# Swapping side chains on a minibinder for a Streptomycetaceae DNA-binding protein

How do you grip a surface made largely of loops? This site on a Streptomycetaceae DNA-binding protein combines an acidic helix, a serine-containing loop and a proline-rich tail. A binder has to accommodate charges, exposed backbone and nonpolar patches side by side.

Target: MSEASPRGTYLVIAEALRTEIEEGEGIETLPSEADMMRSHGVGRNTIRRALKVLEADGLVESAPGIGWRVARGEDRRSLAERMTDVIAEDSLSVGDTYPSEARLCERFGASRTAVRRVLAQMEGNGLLVTVHGKGRTVCALPTPTVRP

Starting binder, 94 residues: SEEEDAGLPPERRERKRQLRANARQYEMVGRKWERALARLIRRLAELLEEFGGDEGNEAFRREKALLERKIVQFEEVIAKNNRDYRRTLRELAQ

Computed backbone of the complex, before any changes:
Amino acid sequence: MSEASPRGTYLVIAEALRTEIEEGEGIETLPSEADMMRSHGVGRNTIRRALKVLEADGLVESAPGIGWRVARGEDRRSLAERMTDVIAEDSLSVGDTYPSEARLCERFGASRTAVRRVLAQMEGNGLLVTVHGKGRTVCALPTPTVRP
Amino acid sequence: SEEEDAGLPPERRERKRQLRANARQYEMVGRKWERALARLIRRLAELLEEFGGDEGNEAFRREKALLERKIVQFEEVIAKNNRDYRRTLRELAQ
């Protein structure tokens, strides 16, 4: 069994798989490693290197007993990230009403306690303000989380 | 990319890793806001197609003005995000 392949080969395969995952709807599992080896004409180590690239990028994950699968988007976003994204997803601008706690619980399958904790965090970050008798209002549009 | 950094001092490699992480954040957030802007532009286009000849209609004028104000706000967020993204890429290239 070959111990190595040309470096570019696994990167080409990684890019092909990335494109399929990002463009394909409803793809939640990947072909087996053996199927990928056959389809691409390469050894197992090359397929595994390609999958490790995608894993580092958050597109796939290893599942014990299952093998490799497409990483679920909601597993990668915390509740805080998902609730922050509501502002863009619902096209909310400054001054708009943010969804109620009940709506957020239903939308995200989250407990009221978890939702309230995140709302407090969002208020502490200046994204929302509680308006007495009216719930929460958008104060600012979210910016990327970066370290300048 | 990280392979291109192999000959750099540790602090330069760490800075480059941080800059690449920042760039990914700007890309992700930019796409989210661009999709939001596209939805607003589509809503405005649909409003104009359905009611564009009825400039005397107060409800039409009010909804049009609301959408236009949101579009301006979203364009400003996107423009700032793009400036920060370009600055990050320039520093990465150094």

Each variant is compared with the working design, the best one so far. All structures and outcomes here come from computer prediction, with nothing measured at the bench.

## Gln73→Leu

Gln73, on binder helix 2, only grazes target Ser93, Val94 and Leu141. Leucine is predicted to be very harmful. The variant has no reliable placement, and such faint original contacts do not explain why.

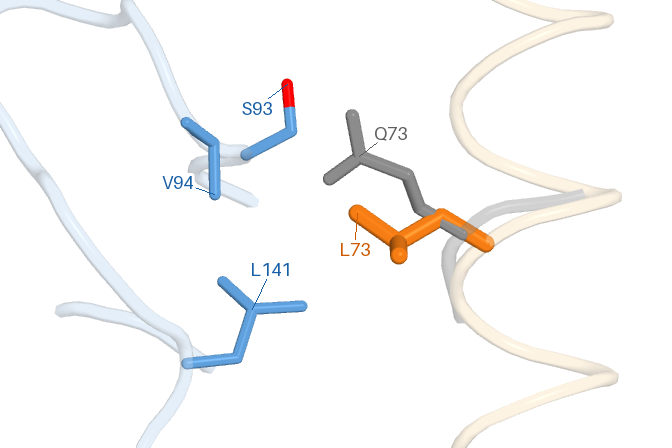
Gln73→Leu laid onto the earlier pose, with the old side chain gray, the new one orange, and target Ser93, Val94 and Leu141 blue. These views use one predicted model apiece and draw its polar contacts as dashes; the text goes by what most predictions agree on, which may be fewer bonds.

## Arg39→Tyr

On binder helix 1, Arg39 hydrogen-bonds to the backbone of target Ala88 and Glu89 and rests against Glu89. The tyrosine variant is a much poorer predicted binder. Its ring meets target Ser91 and the pose shifts, probably because tyrosine cannot reproduce arginine's spread of hydrogen-bond donors.

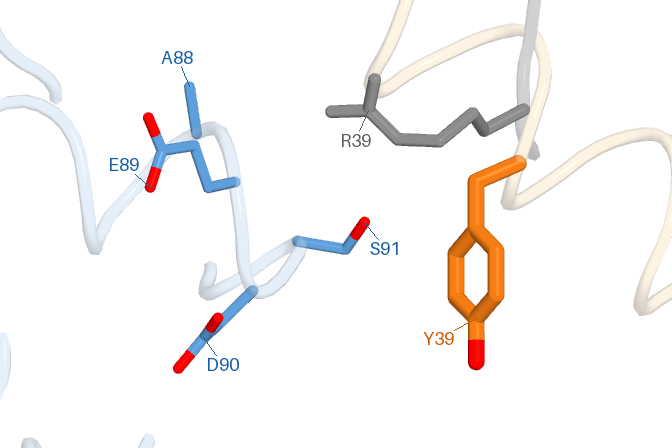
Arg39→Tyr beside target Ala88, Glu89, Asp90 and Ser91.

## Lys32→Phe

Lys32, on helix 1, lies against target Asp85 in a salt bridge, close to the like-charged target Arg77. Phenylalanine is predicted to be severely damaging. No dependable pose emerges, suggesting that this mostly acidic patch needs a positive partner.

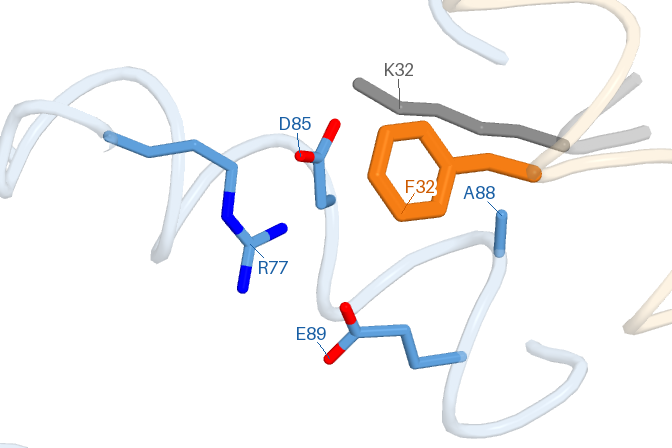
Lys32→Phe with target Arg77, Asp85, Ala88 and Glu89.

## Lys70→Gln

From helix 2, Lys70 hydrogen-bonds to the target's Ser91 backbone, touches Ser93 and pairs with Asp96. Glutamine makes a far poorer predicted binder. Its docking is uncertain, plausibly because a shorter, neutral side chain cannot keep the salt bridge.

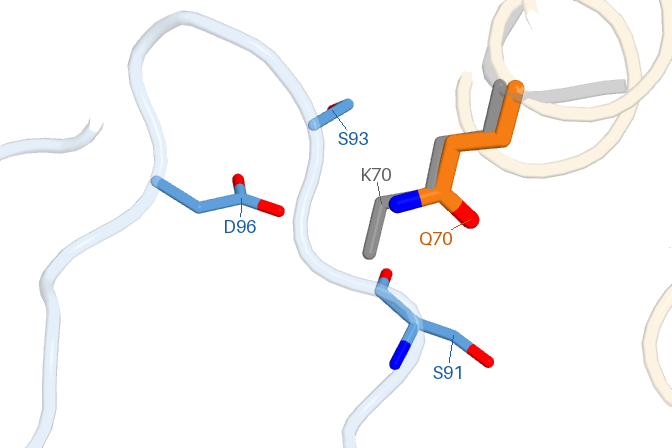
Lys70→Gln laid onto the earlier pose, near target Ser91, Ser93 and Asp96.

## Val29→Leu

Val29, on helix 1, sits against target Pro144. The swap is predicted to be harmful. Leucine reaches target Thr143 as well as Pro144, so the contacts alone do not explain the decline, though compact valine may simply fit better.

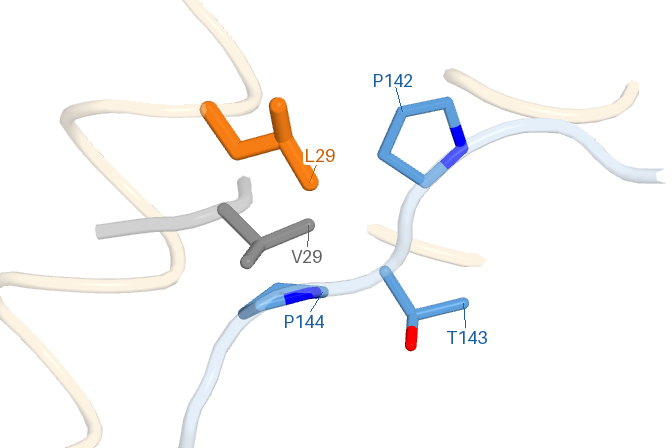
Val29→Leu beside target Pro142, Thr143 and Pro144.

## Arg43→Trp

Arg43, on helix 1, just brushes target Ser91. Tryptophan is predicted to be highly damaging. The complex cannot be placed with confidence. Added bulk or lost charge could be responsible, but the original contact offers little evidence.

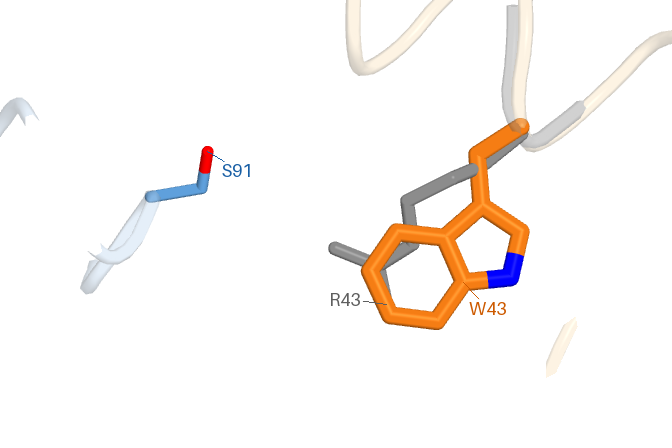
Arg43→Trp laid onto the earlier pose, near target Ser91.

## Leu40→Thr

Leu40, on helix 1, presses against target Ser91. With threonine, the variant is a far better predicted binder and becomes the working design.

Thr40 hardly touches Ser91, but its neighbours adjust. Binder Trp33 gains contact with target Ile87 and a hydrogen bond to the Pro142 backbone. Binder Ala36 moves from target Ala88 to Ser91, and binder Arg39 stops packing against target Glu89. A smaller, more polar residue probably lets the helix settle against the serine loop.

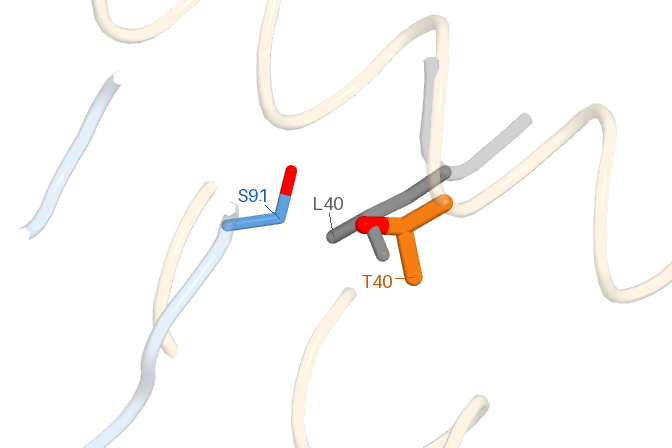
Leu40→Thr next to target Ser91.

## Gln73→Phe

In the working design, Gln73 now touches target Val94 and hydrogen-bonds to its backbone. Phenylalanine is predicted to be very harmful. No trustworthy pose results, perhaps because the ring adds bulk while offering that backbone no polar partner.

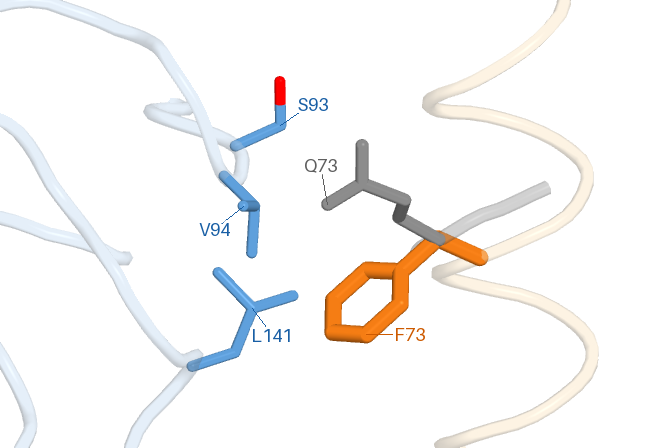
Gln73→Phe laid onto the earlier pose, with target Ser93, Val94 and Leu141.

## Gln18→Ala

Gln18, on helix 1, lies along target Arg147 and hydrogen-bonds to it. Alanine is predicted to be harmless, with no real gain, so Gln18 stays. Ala18 still touches Arg147, suggesting that the hydrogen bond is dispensable.

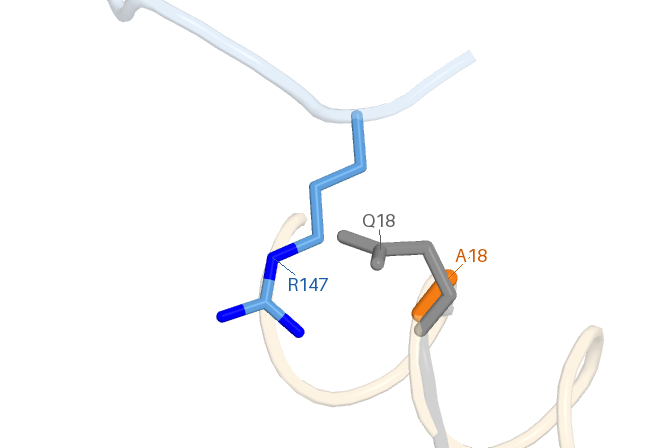
Gln18→Ala beside target Arg147.

## Gln18→Asp

This swap replaces the same neutral partner of target Arg147 with an acid. Aspartate is predicted to be tolerated, performing about equally, and is not kept. It touches Arg147 and forms a salt bridge, while binder Asn22 also gains packing there. Binder Trp33, however, loses its hydrogen bond to target Pro142. These changes may cancel, or position 18 may matter little.

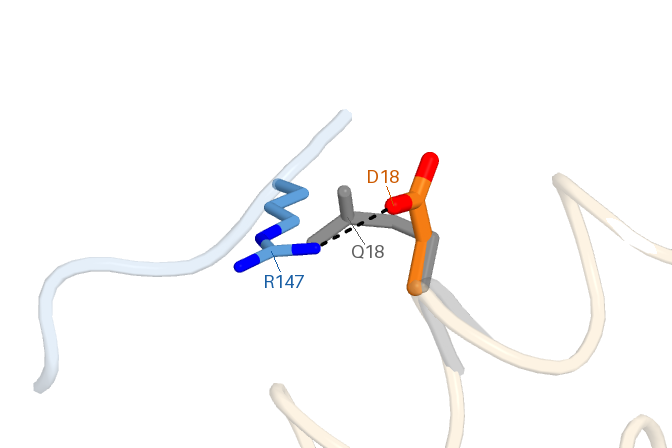
Gln18→Asp near target Arg147, with the old binder laid onto the new pose.

## Ala36→Gln

Ala36, on helix 1, rests on target Ser91. Glutamine yields a much poorer predicted binder. There is no convincing pose, probably because the longer side chain lacks room where the helix meets the loop.

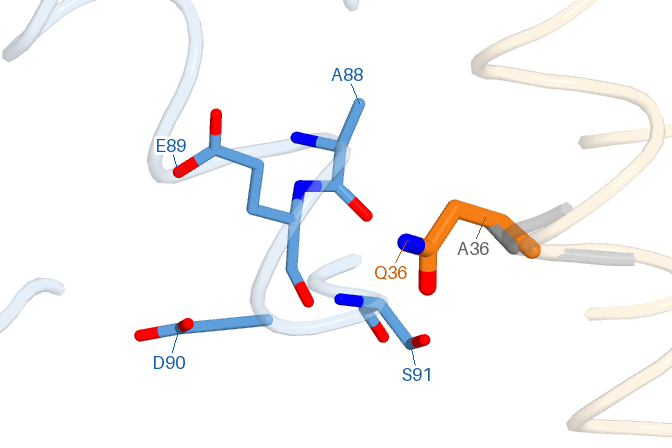
Ala36→Gln laid onto the earlier pose, with target Ala88, Glu89, Asp90 and Ser91.

## Trp33→Leu

Trp33, on helix 1, spans target Ile87, Ala88, Leu141 and Pro142 and hydrogen-bonds to the Pro142 backbone. Leucine is predicted to be severely damaging. The binder adopts a different pose, with Leu33 against target Val12. Leucine likely cannot replace the indole's broad face and NH donor, which link the target's helix and tail.

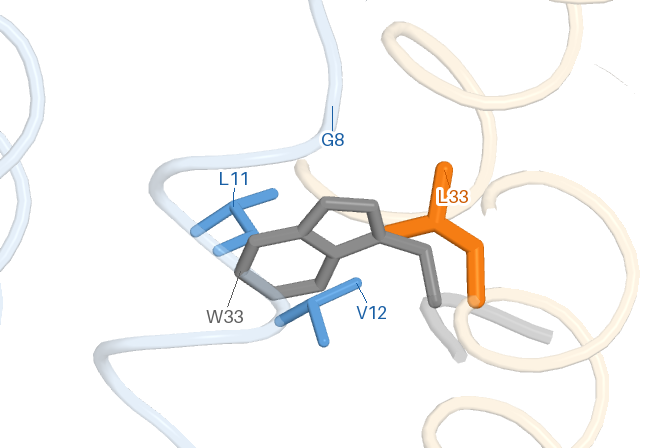
Trp33→Leu near target Gly8, Leu11 and Val12, with the old binder laid onto the new pose.

## Met28→Arg

Met28, on helix 1, has no consistent contact with the target. Arginine is predicted to be advantageous and joins Thr40 in the working design.

Arg28 forms a salt bridge with target Asp85, despite target Arg77 nearby. Binder Lys32 gives up its own bridge to Asp85 and now touches and pairs with target Glu89, while binder Gln25 gains contact with target Pro144. The benefit probably comes from engaging more of the acidic surface.

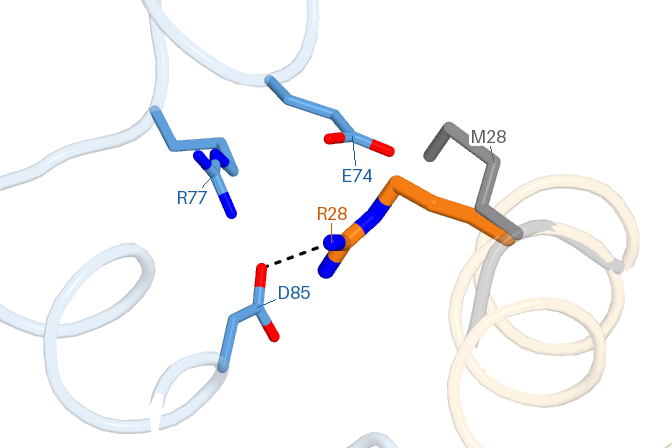
Met28→Arg near target Glu74, Arg77 and Asp85, with the old binder laid onto the new pose.

## Arg15→Tyr

Arg15, on helix 1, hydrogen-bonds to the backbone of the target's terminal Pro148. This variant is a far poorer predicted binder. Tyr15 finds no stable partner, and helix 2 suffers too: binder Lys70 loses its hydrogen bond to target Ser93, while binder Gln73 and Asn81 lose packing with target Val94 and Thr143, respectively. Those distant losses may account for the result, although how tyrosine causes them is unclear.

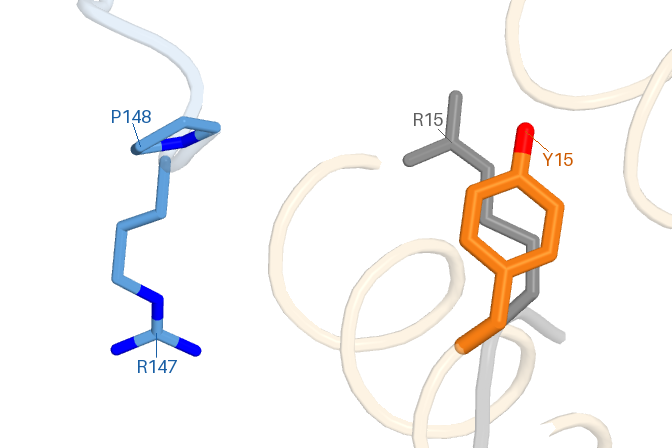
Arg15→Tyr with target Arg147 and Pro148.

## Val77→Glu

Binder Val77, on helix 2, leans on target Leu141. Glutamate is predicted to be very harmful. It still touches Leu141, but the same contacts of binder Lys70, Gln73 and Asn81 disappear. A carboxylate is costly to strip of water, so placing one against leucine may unseat this helix.

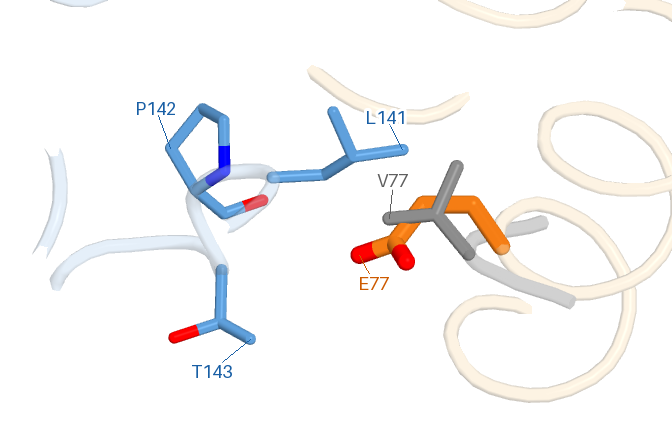
Val77→Glu beside target Leu141, Pro142 and Thr143.

## Gln73→Val

Gln73 holds target Val94 through packing and a backbone hydrogen bond. Valine makes a much poorer predicted binder. It only skims target Leu141. Binder Trp33 and Lys70 lose their hydrogen bonds to target Pro142 and Ser93, and binder Gln25 leaves target Pro144. Taken with leucine and phenylalanine, this suggests that the position needs glutamine's polar tip.

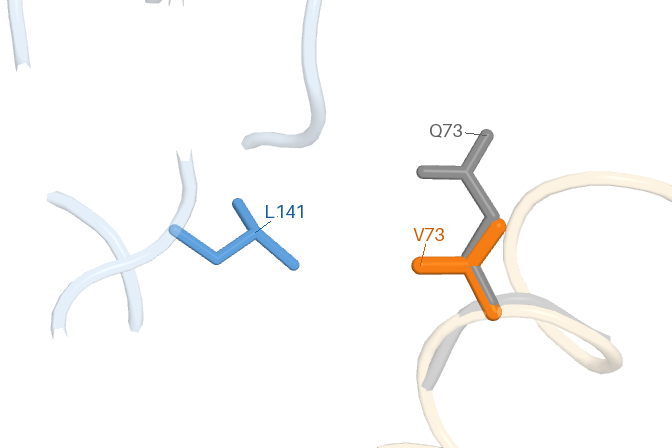
Gln73→Val near target Leu141, with the old binder laid onto the new pose.

## Ala36→Leu

Here a larger hydrocarbon replaces the Ala36 methyl that meets target Ser91. The swap is predicted to be highly damaging. As with glutamine, no reliable pose forms, which points to size more than polarity.

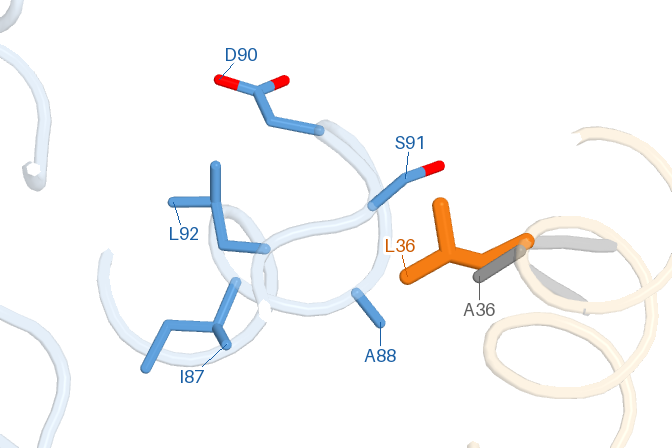
Ala36→Leu laid onto the earlier pose, with target Ile87, Ala88, Asp90, Ser91 and Leu92.

## Arg15→Ala

This swap trims away the Arg15 group that bonds to the target's Pro148 backbone. Alanine is predicted to be harmless but no improvement, so arginine stays. Ala15 makes no lasting target contact. The hydrogen bond therefore seems optional, and tyrosine's penalty more likely comes from its ring.

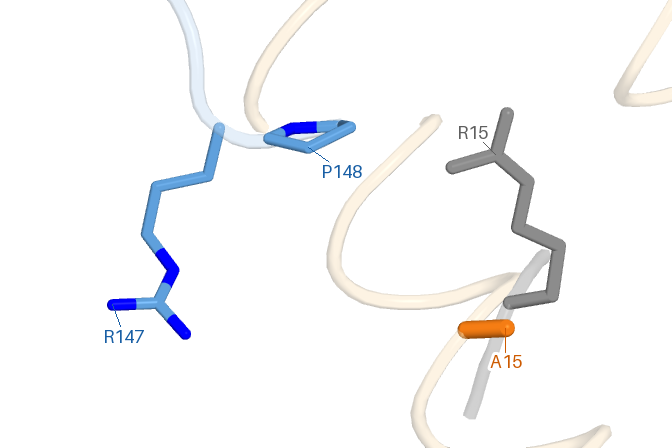
Arg15→Ala with target Arg147 and Pro148.

## The design with Met28→Arg/Leu40→Thr

The best design overall carries Met28→Arg/Leu40→Thr. It is a far better predicted binder than the start, with a confidently modelled interface.

Final binder: SEEEDAGLPPERRERKRQLRANARQYERVGRKWERALARTIRRLAELLEEFGGDEGNEAFRREKALLERKIVQFEEVIAKNNRDYRRTLRELAQ

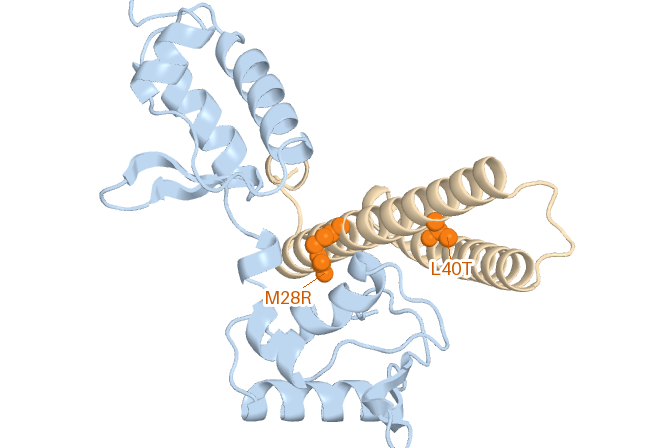
The whole final complex, with the target pale blue, the binder pale orange, and the Met28→Arg/Leu40→Thr side chains as orange spheres.

## What this target wants

The predictions favor a nonpolar centre: binder Trp33 between the target's helix and tail, Val77 on target Leu141, and compact Val29 on target Pro144. Binder Phe74 and Tyr26 also pack against the target, although no variant tests them.

Around that centre, they favor positive side chains facing acids, with binder Arg28 at target Asp85, binder Lys32 at target Glu74 and Glu89, and binder Lys70 at target Asp96. Exposed target backbone appears best served by long polar residues, as with binder Arg39 and Gln73. Near target Ser91, the binder does best with little bulk, namely alanine at 36 and threonine at 40.

Binder positions 15 and 18 both accept alanine, so their hydrogen bonds look expendable. The predictions argue against enlarging 36, lengthening 29 to leucine, shrinking 33 to leucine, neutralizing 32 or 70, making 73 nonpolar, putting an acid at 77, or replacing the arginines at 15, 39 and 43 with large aromatics.